# Mutating a minibinder against an HK97 gp10 family phage protein

## The target and its site

The target is a bacterial HK97 gp10 family phage protein, and the sequence used here may represent just one domain of it.

Target sequence: MISEHYKRIKRNVELRFSDILKSAELIQGTAGRIRKLRLSLIDNTFVDIWYSSDGSYSYHWEQRNVRDAIYRHDNAPHKKWRNVSTFPKHCHDGSQLKVIESFLPDNYENAVDEFLRLVREKMIAEQIAATKTDKTR

The starting binder is a helical miniprotein of 83 residues: MTRAERVALLDRLEEANDEFDNLGWKSYELGKLYKKALNAYEDAEDDDDDEGSGRSRRRARRFERAYRRFMRRYRRLRRAEAQ

Here is the predicted structure of the unmutated complex.
Amino acid sequence: MISEHYKRIKRNVELRFSDILKSAELIQGTAGRIRKLRLSLIDNTFVDIWYSSDGSYSYHWEQRNVRDAIYRHDNAPHKKWRNVSTFPKHCHDGSQLKVIESFLPDNYENAVDEFLRLVREKMIAEQIAATKTDKTR
Amino acid sequence: MTRAERVALLDRLEEANDEFDNLGWKSYELGKLYKKALNAYEDAEDDDDDEGSGRSRRRARRFERAYRRFMRRYRRLRRAEAQ
Repeated sequence: MISEHYKRIKRNVELRFSDILKSAELIQGTAGRIRKLRLSLIDNTFVDIWYSSDGSYSYHWEQRNVRDAIYRHDNAPHKKWRNVSTFPKHCHDGSQLKVIESFLPDNYENAVDEFLRLVREKMIAEQIAATKTDKTR
Repeated sequence: MTRAERVALLDRLEEANDEFDNLGWKSYELGKLYKKALNAYEDAEDDDDDEGSGRSRRRARRFERAYRRFMRRYRRLRRAEAQ
């Protein structure tokens, strides 16, 4: 069930990605169903992970409170993306209109893991640059 | 309709709206219908201890109508997005 997906992902992320994670929250709807998993990251960005009952998904890294960017993988079958070789899977790389292939695995646990590894790599690279400046003290 | 039936409709309403939000689909009109349906649900919840009264039945029907208006628009827009 989708609620078990969210709970399992939350546990795995807290274990494997604690280095970038400020908090992980199961967002419940008015009906009590878990609607999404929100990961607040240490750089004041966040990731939203969402699954629908019909098999749609979204892995969205929201960065616009820090920089003018988004990074999202989803499988919505918009006809605009029919020529993307991984259709209906696609990736919004930097902005809504910049679309490339999505090569995330179909297994949801592996997909989240790979998505968050990319996010971590970018965050760590930015922190390493800033920390080198501070470490000369 | 029963409270359980209202909760089931609310669940479908929220899931449909979440699809649009999380996939980056935008519609001002759908957003208005969503807010109206949520408000009607909350009004019906306020009468939950009085289930079966005329006021409670009236508010439940109001929610059901708002839900149906939202779902009709949602299905139309969803079809256009998937085309």

The site on the target combines strands and loops. A loop carrying Gly29, Thr30, Ala31 and Arg33 leads into the positively charged strand residues Arg35 and Lys36. Further along the site lie Trp50, Ser56, Ser58 and Asp74, followed by a loop that includes Ala76, Pro77, His78 and Lys79. The binder covers most of this surface with helix 1, while the end of helix 3 meets His78.

All structures and binding effects below are computed, and none has been measured. Each trial mutates the best design so far, called the parent sequence, and is compared with it. Mutations always refer to binder positions.

## Trial 1: L10Q and E14D

The bottom line on L10Q with E14D is much poorer predicted binding. In the parent sequence, binder Leu10 rests against target Thr30. Binder Glu14 lies against Gly29 and Arg35 and hydrogen bonds to Thr30, including its backbone. Glutamine makes position 10 polar, and aspartate keeps the charge at 14 but shortens its reach. The variant has no reliable modelled placement, so its contacts are unknown and neither mutation can be singled out.

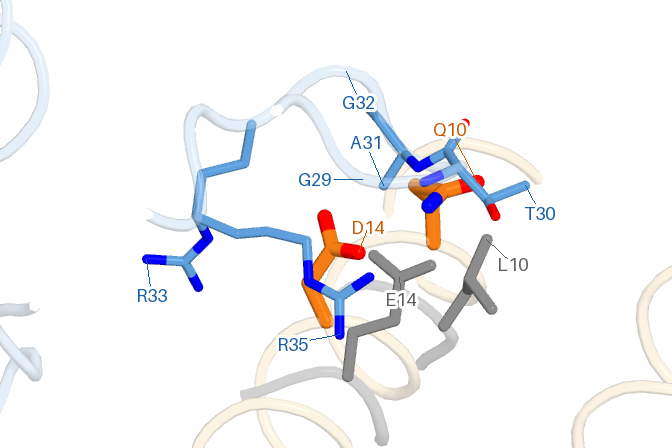
E14D and L10Q, laid onto the parent's pose near target Thr30, Ala31, Arg33 and Arg35, with old side chains gray, new ones orange and target residues blue. Throughout, dashed lines are the polar contacts of just the one model drawn; a bond that most other predictions lack is treated as absent in the text.

## Trial 2: E14Y and L23A

With E14Y and L23A, the binder is predicted to be far looser than the parent sequence. Tyrosine replaces the carboxylate at the Thr30 loop with a bulky ring. Alanine removes most of a side chain that touches target Trp50, Asp74 and Ala76. Again no dependable pose emerges, and either change, or both, could be responsible.

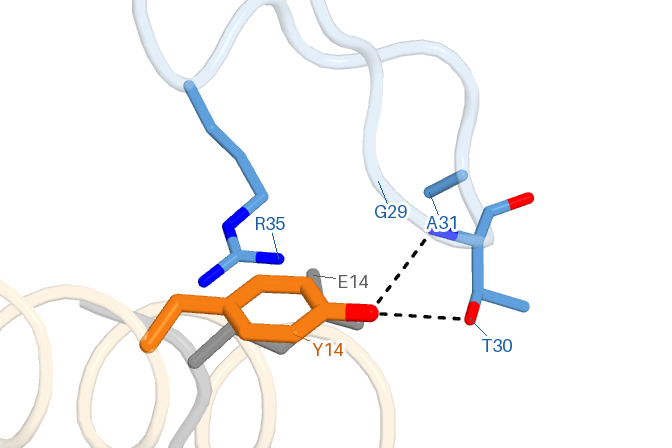
E14Y beside target Gly29, Thr30, Ala31 and Arg35.

## Trial 3: W25T

Relative to the parent sequence, W25T makes the predicted interaction neither stronger nor weaker. Trp25, in a binder loop, leans on target Ala76, whereas threonine only grazes His78. Elsewhere, binder Glu81 loses a hydrogen bond to His78 and Glu14 gains one to the Ala31 backbone. The large ring appears dispensable, but with no gain the parent sequence stays.

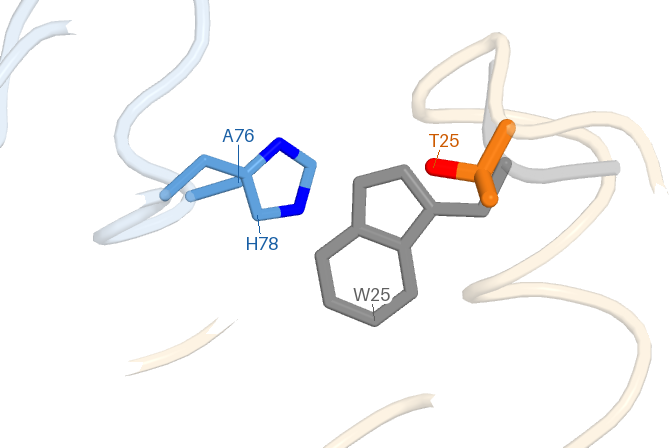
W25T with target Ala76 and His78.

## Trial 4: L23I

Once L23I is introduced, the design is expected to be a weaker binder. Isoleucine at this helix 1 position still touches target Trp50 and Ala76 but loses Asp74. It has the same atoms as leucine, with the branch closer to the backbone. This suggests that shape and reach matter here as well as hydrophobicity. Leu23 is retained.

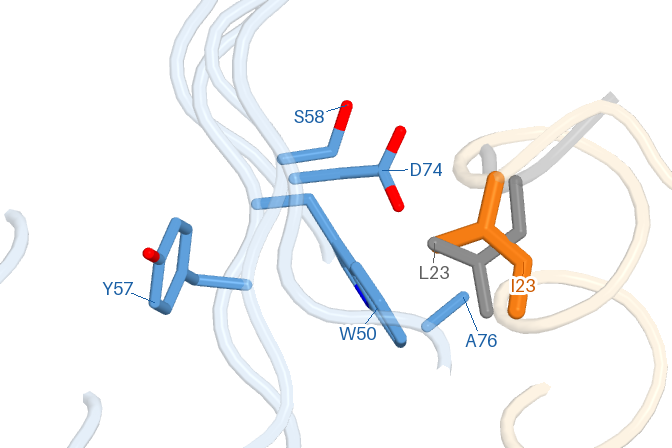
L23I among target Trp50, Ser58, Asp74 and Ala76.

## Trial 5: Q83L

When Q83L enters the parent sequence, predicted binding holds steady. The binder's last residue, Gln83, only brushes target Lys79 and Arg82, while leucine settles against Lys79. Chain ends are often mobile and exposed, which may be why the extra contact earns nothing. The mutation is not kept.

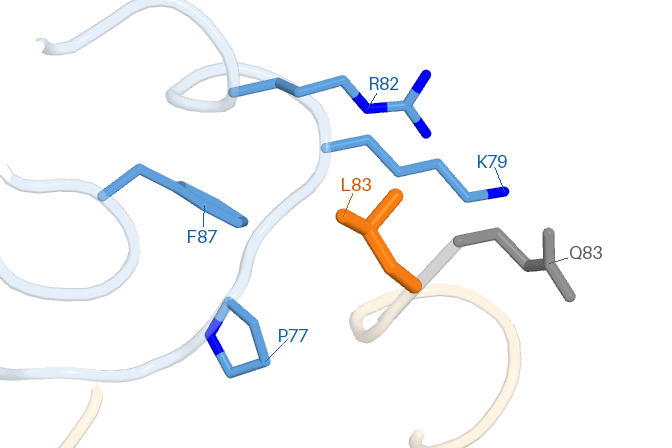
Q83L near target Pro77, Lys79, Arg82 and Phe87.

## Trial 6: L10N and E14Y

For the variant with L10N and E14Y, the computed strength of binding shrinks sharply. Both binder positions face target Thr30: one trades a hydrophobic side chain for a small amide, and the other loses its acid. No trustworthy pose is found. Every large loss so far includes a change at Glu14, although always with a second mutation.

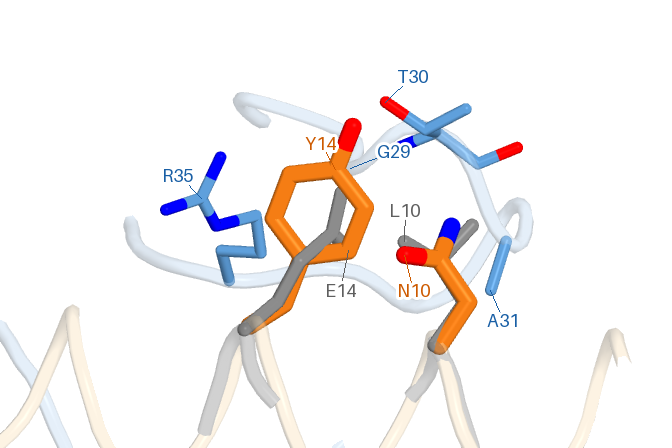
E14Y and L10N, laid onto the parent's pose beside target Gly29, Thr30, Ala31 and Arg35.

## Trial 7: Y41Q

The verdict on Y41Q is that predicted binding is unaffected. Tyr41 reaches from binder helix 2 to target Thr30, and glutamine makes no lasting contact with the target. The ring therefore seems to add little, even though it touches the same residue as Glu14. The parent sequence is unchanged.

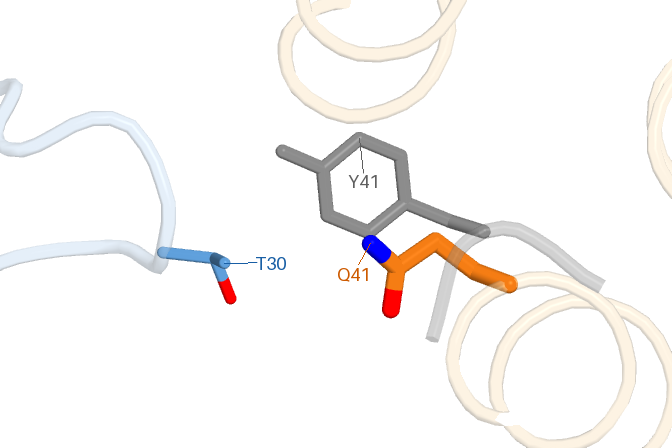
Y41Q next to target Thr30.

## Trial 8: E15D and L23F

Together, E15D and L23F are predicted to bind more tightly than the parent sequence. Binder Glu15 simply lies against target Arg33, whereas the shorter Asp15 forms salt bridges with Arg33 and Arg35. Phe23 keeps leucine's contacts with Trp50, Asp74 and Ala76 and extends to Ser56.

Other binder residues adjust. Asp11 gains a salt bridge to Arg35, Asp18 meets Trp50, and Val7 leaves Ala31. Glu14 exchanges a hydrogen bond to Thr30 for one to the Ala31 backbone. Better charge pairing and fuller packing are both plausible causes, and this trial cannot separate them. Both mutations join the parent sequence.

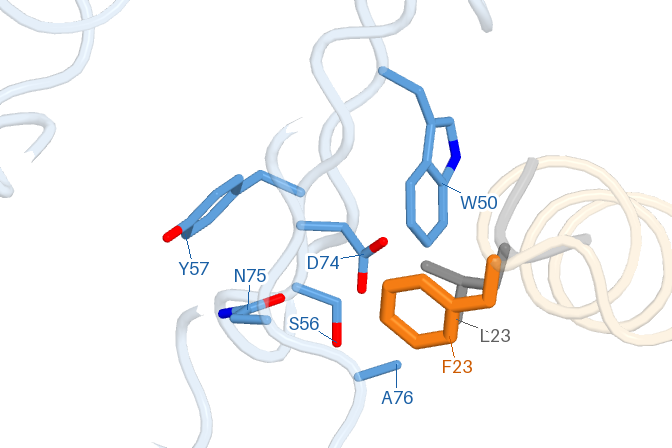
L23F among target Trp50, Ser56, Asp74 and Ala76.

## Trial 9: E14V

Compared with the parent sequence, E14V makes the modelled interaction much weaker. Binder Glu14 now hydrogen bonds to the backbone of target Thr30 and Ala31 and forms a salt bridge with Arg35. Valine can do neither and merely touches Arg35. Binder Asp11 and Asp15 also lose their salt bridges to that arginine.

Here position 14 is changed alone, and that is enough for a large loss. A reasonable inference is that glutamate has both the length and the charge to tie the loop backbone to Arg35, helping to position the neighbouring acids. It stays.

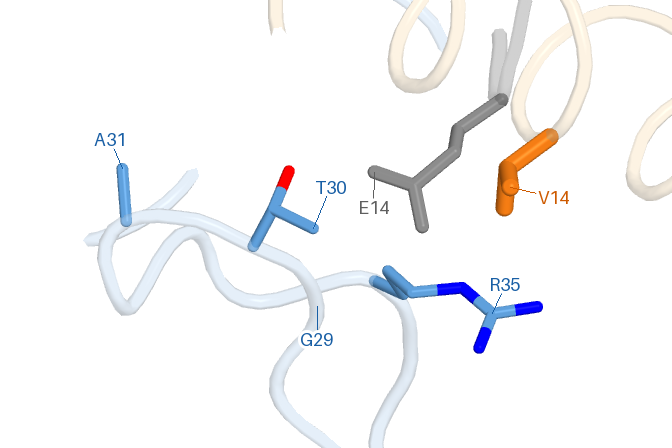
E14V facing target Gly29, Thr30, Ala31 and Arg35.

## Trial 10: A82L

With A82L in place, the design becomes a tighter binder in the prediction. Ala82, at the end of binder helix 3, scarcely reaches target Pro77, while leucine packs against it. Proline offers a nonpolar ring, so the larger side chain probably helps by burying that surface. The gain comes even though binder Trp25 loses contact with Ala76. Leu82 is carried forward.

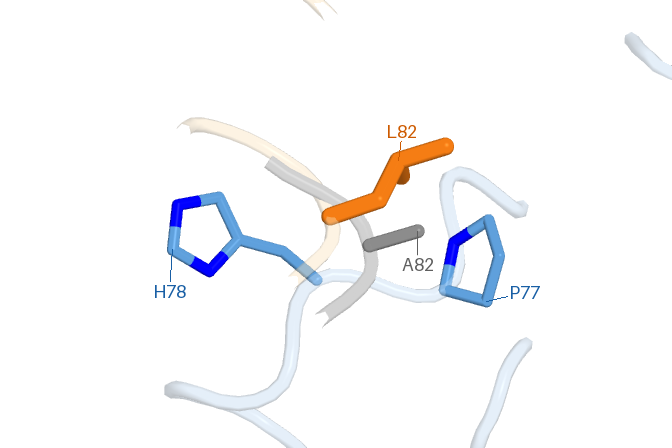
A82L beside target Pro77 and His78.

## Trial 11: Q83R

When Q83R is introduced, computed binding stays about level. Binder Gln83 now has a backbone hydrogen bond with target Lys79, whereas arginine only skims His78 and Lys79. As with leucine earlier, the identity of the terminal side chain seems to matter little. Gln83 remains.

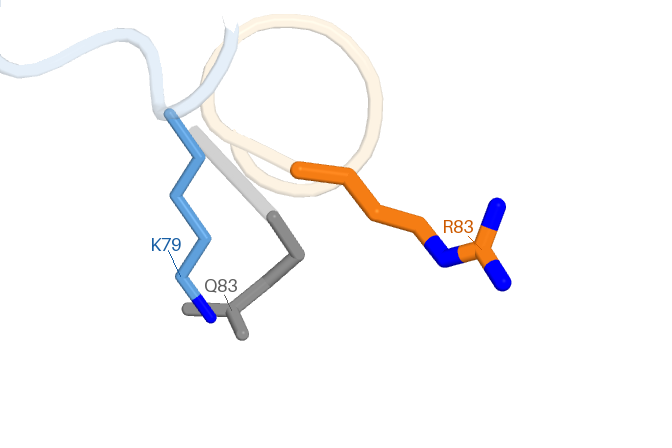
Q83R near target Lys79.

## Trial 12: E81N and L82Y

For the variant carrying E81N and L82Y, the predicted strength of binding persists. Binder Asn81 still touches target His78 and keeps the backbone hydrogen bond to it. It loses glutamate's other hydrogen bond to His78 but gains a backbone link to Lys79. Tyr82 covers Pro77 as leucine does, and further backbone bonds form nearby. This end of the binder apparently has several comparable arrangements. Neither mutation is adopted.

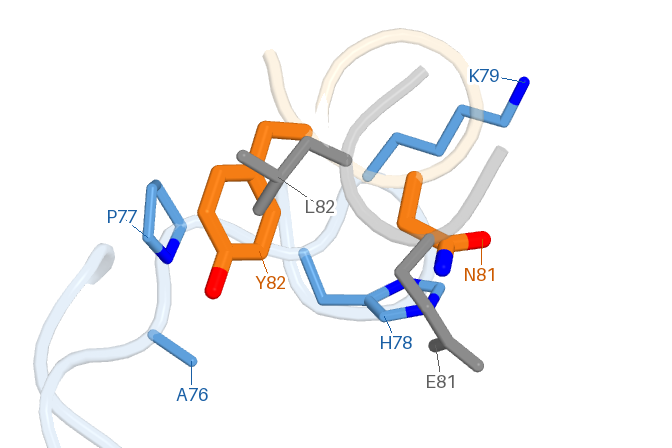
E81N and L82Y along target Ala76, Pro77, His78 and Lys79.

## Trial 13: D21E

The upshot of D21E is no real change in predicted binding. Asp21, on binder helix 1, forms a salt bridge with target Lys36, and the longer glutamate holds no stable contact. Binder Glu19 also comes near the like-charged target Asp54. The contacts alone would suggest a loss and do not explain the result, though solvent-exposed salt bridges often contribute little. Asp21 stays.

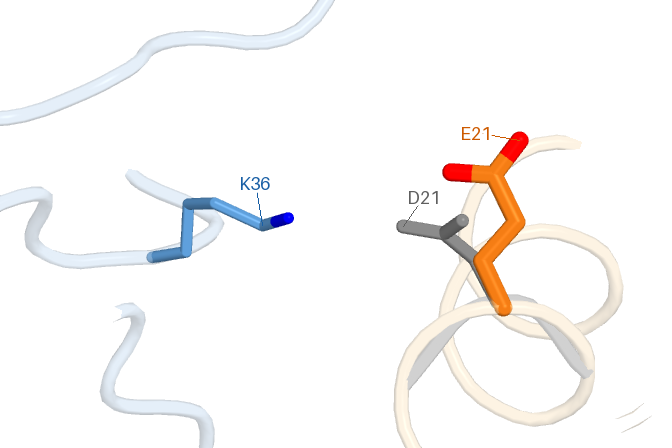
D21E with target Lys36.

## Trial 14: L82Y

On its own, L82Y is probably indistinguishable from the parent sequence in predicted binding. Tyrosine keeps the contact with target Pro77 and adds His78, while binder Glu19 loses Trp50 and some backbone hydrogen bonds break or shift. Leucine may already cover the useful surface of Pro77, leaving little for a larger ring to gain. Leu82 is retained.

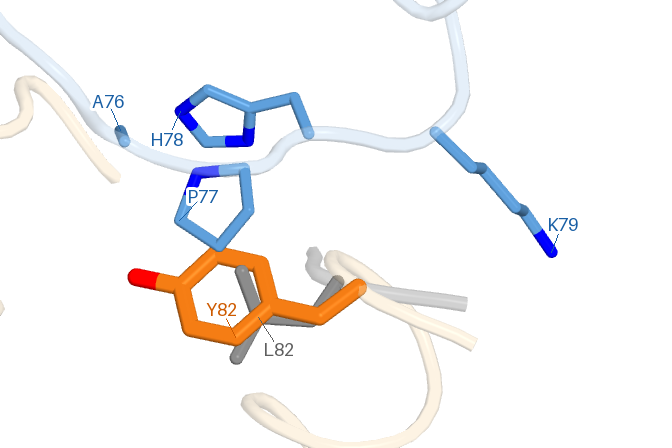
L82Y against target Ala76, Pro77, His78 and Lys79.

## Trial 15: E14T and N22I

Relative to the parent sequence, E14T with N22I makes the expected interaction far weaker. Binder Thr14 touches only target Arg35, giving up the salt bridge and the loop hydrogen bonds. Asp11 and Asp15 again lose their bridges to Arg35. Binder Ile22 stays against Trp50 but lacks the hydrogen bonds that Asn22 makes with Lys36 and Ser58. The resemblance to E14V suggests that losing Glu14 could suffice, so the cost of N22I remains unknown. Both are discarded.

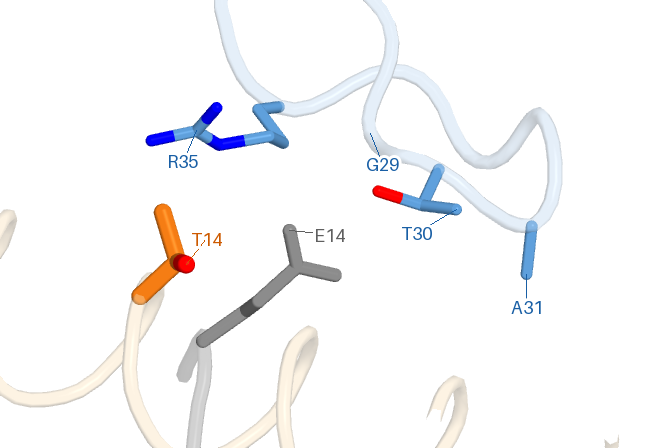
E14T beside target Gly29, Thr30, Ala31 and Arg35.

## Trial 16: L10V

Once L10V is made, the binder is predicted to be neither tighter nor weaker. Binder Leu10 touches target Thr30 and Ala31, and valine keeps only Thr30. Glu14 rearranges, losing its hydrogen bond to Ala31 and gaining others with Thr30 and Arg35. A smaller hydrophobic residue thus seems adequate. Polar residues here were tried only alongside Glu14 mutations, so their own effect is unresolved. Leu10 stays.

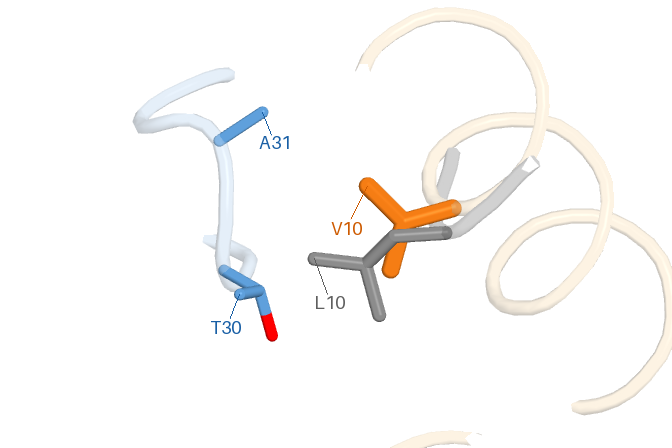
L10V next to target Thr30 and Ala31.

## Trial 17: D15G and D18P

When D15G and D18P enter the parent sequence, predicted binding declines steeply. Binder Asp15 pairs with target Arg33 and Arg35, while Asp18 pairs with Arg35 and touches Trp50. Both charges disappear, and glycine and proline also tend to destabilise helices. With no credible pose for the variant, lost salt bridges cannot be distinguished from a disrupted helix 1. The parent sequence stands.

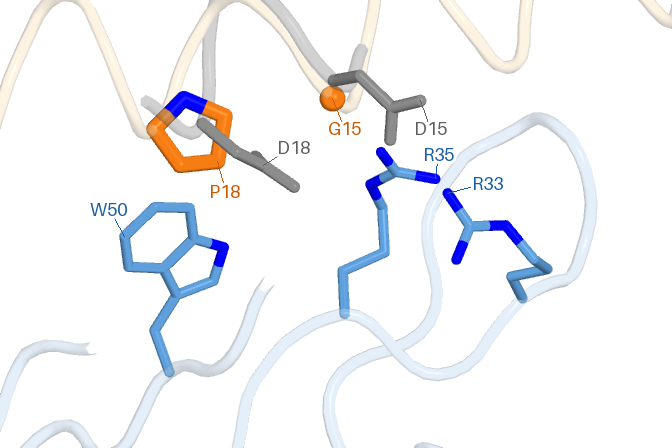
D18P and D15G, laid onto the parent's pose near target Arg33, Arg35 and Trp50.

## Trial 18: F23Y

For the F23Y variant, the modelled strength of binding is about the same. Like phenylalanine, binder Tyr23 lies against target Trp50, Asp74 and Ala76. It also touches Asn75 and forms hydrogen bonds with Ser56 and Asn75. A hydroxyl must shed water to make such bonds, which may cancel their benefit. Phe23 is kept.

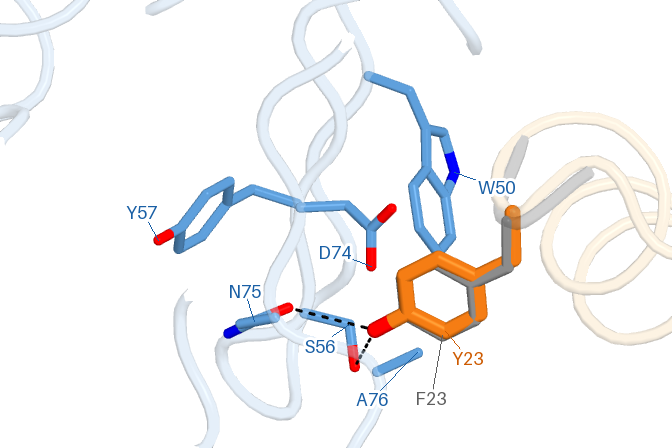
F23Y among target Trp50, Ser56, Asp74, Asn75 and Ala76.

## The resulting design

The best design overall carries E15D, L23F and A82L. It is predicted to bind far better than the starting design, and its interface is modelled with confidence.

Final sequence: MTRAERVALLDRLEDANDEFDNFGWKSYELGKLYKKALNAYEDAEDDDDDEGSGRSRRRARRFERAYRRFMRRYRRLRRAELQ

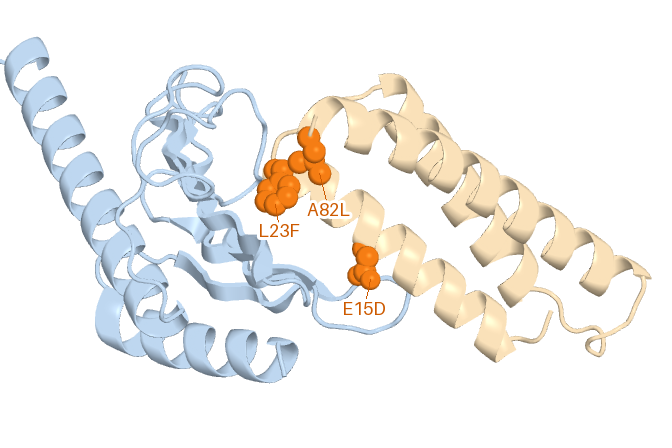
The whole final complex, with the target pale blue, the binder pale orange and side chains that differ from the start as orange spheres.

## What this target wants from a binder

Above all, the predictions favor glutamate at binder position 14, where it joins the backbone of target Thr30 and Ala31 to Arg35. Around it, aspartates at binder positions 11, 15 and 18 give helix 1 an acidic face for target Arg33 and Arg35, although their individual contributions are not isolated.

The predictions also favor a large side chain at binder position 23 that spans target Trp50, Asp74 and Ala76, with phenylalanine and tyrosine doing about equally well. At position 82, leucine or tyrosine covers target Pro77, which alanine hardly reaches. Leucine or valine suffices at position 10, and positions 21, 25, 41 and 83 tolerate the substitutions tried.

The changes to avoid, on these predictions, are replacing Glu14, putting isoleucine at 23, and exchanging the acids at 15 and 18 together for helix-breaking residues.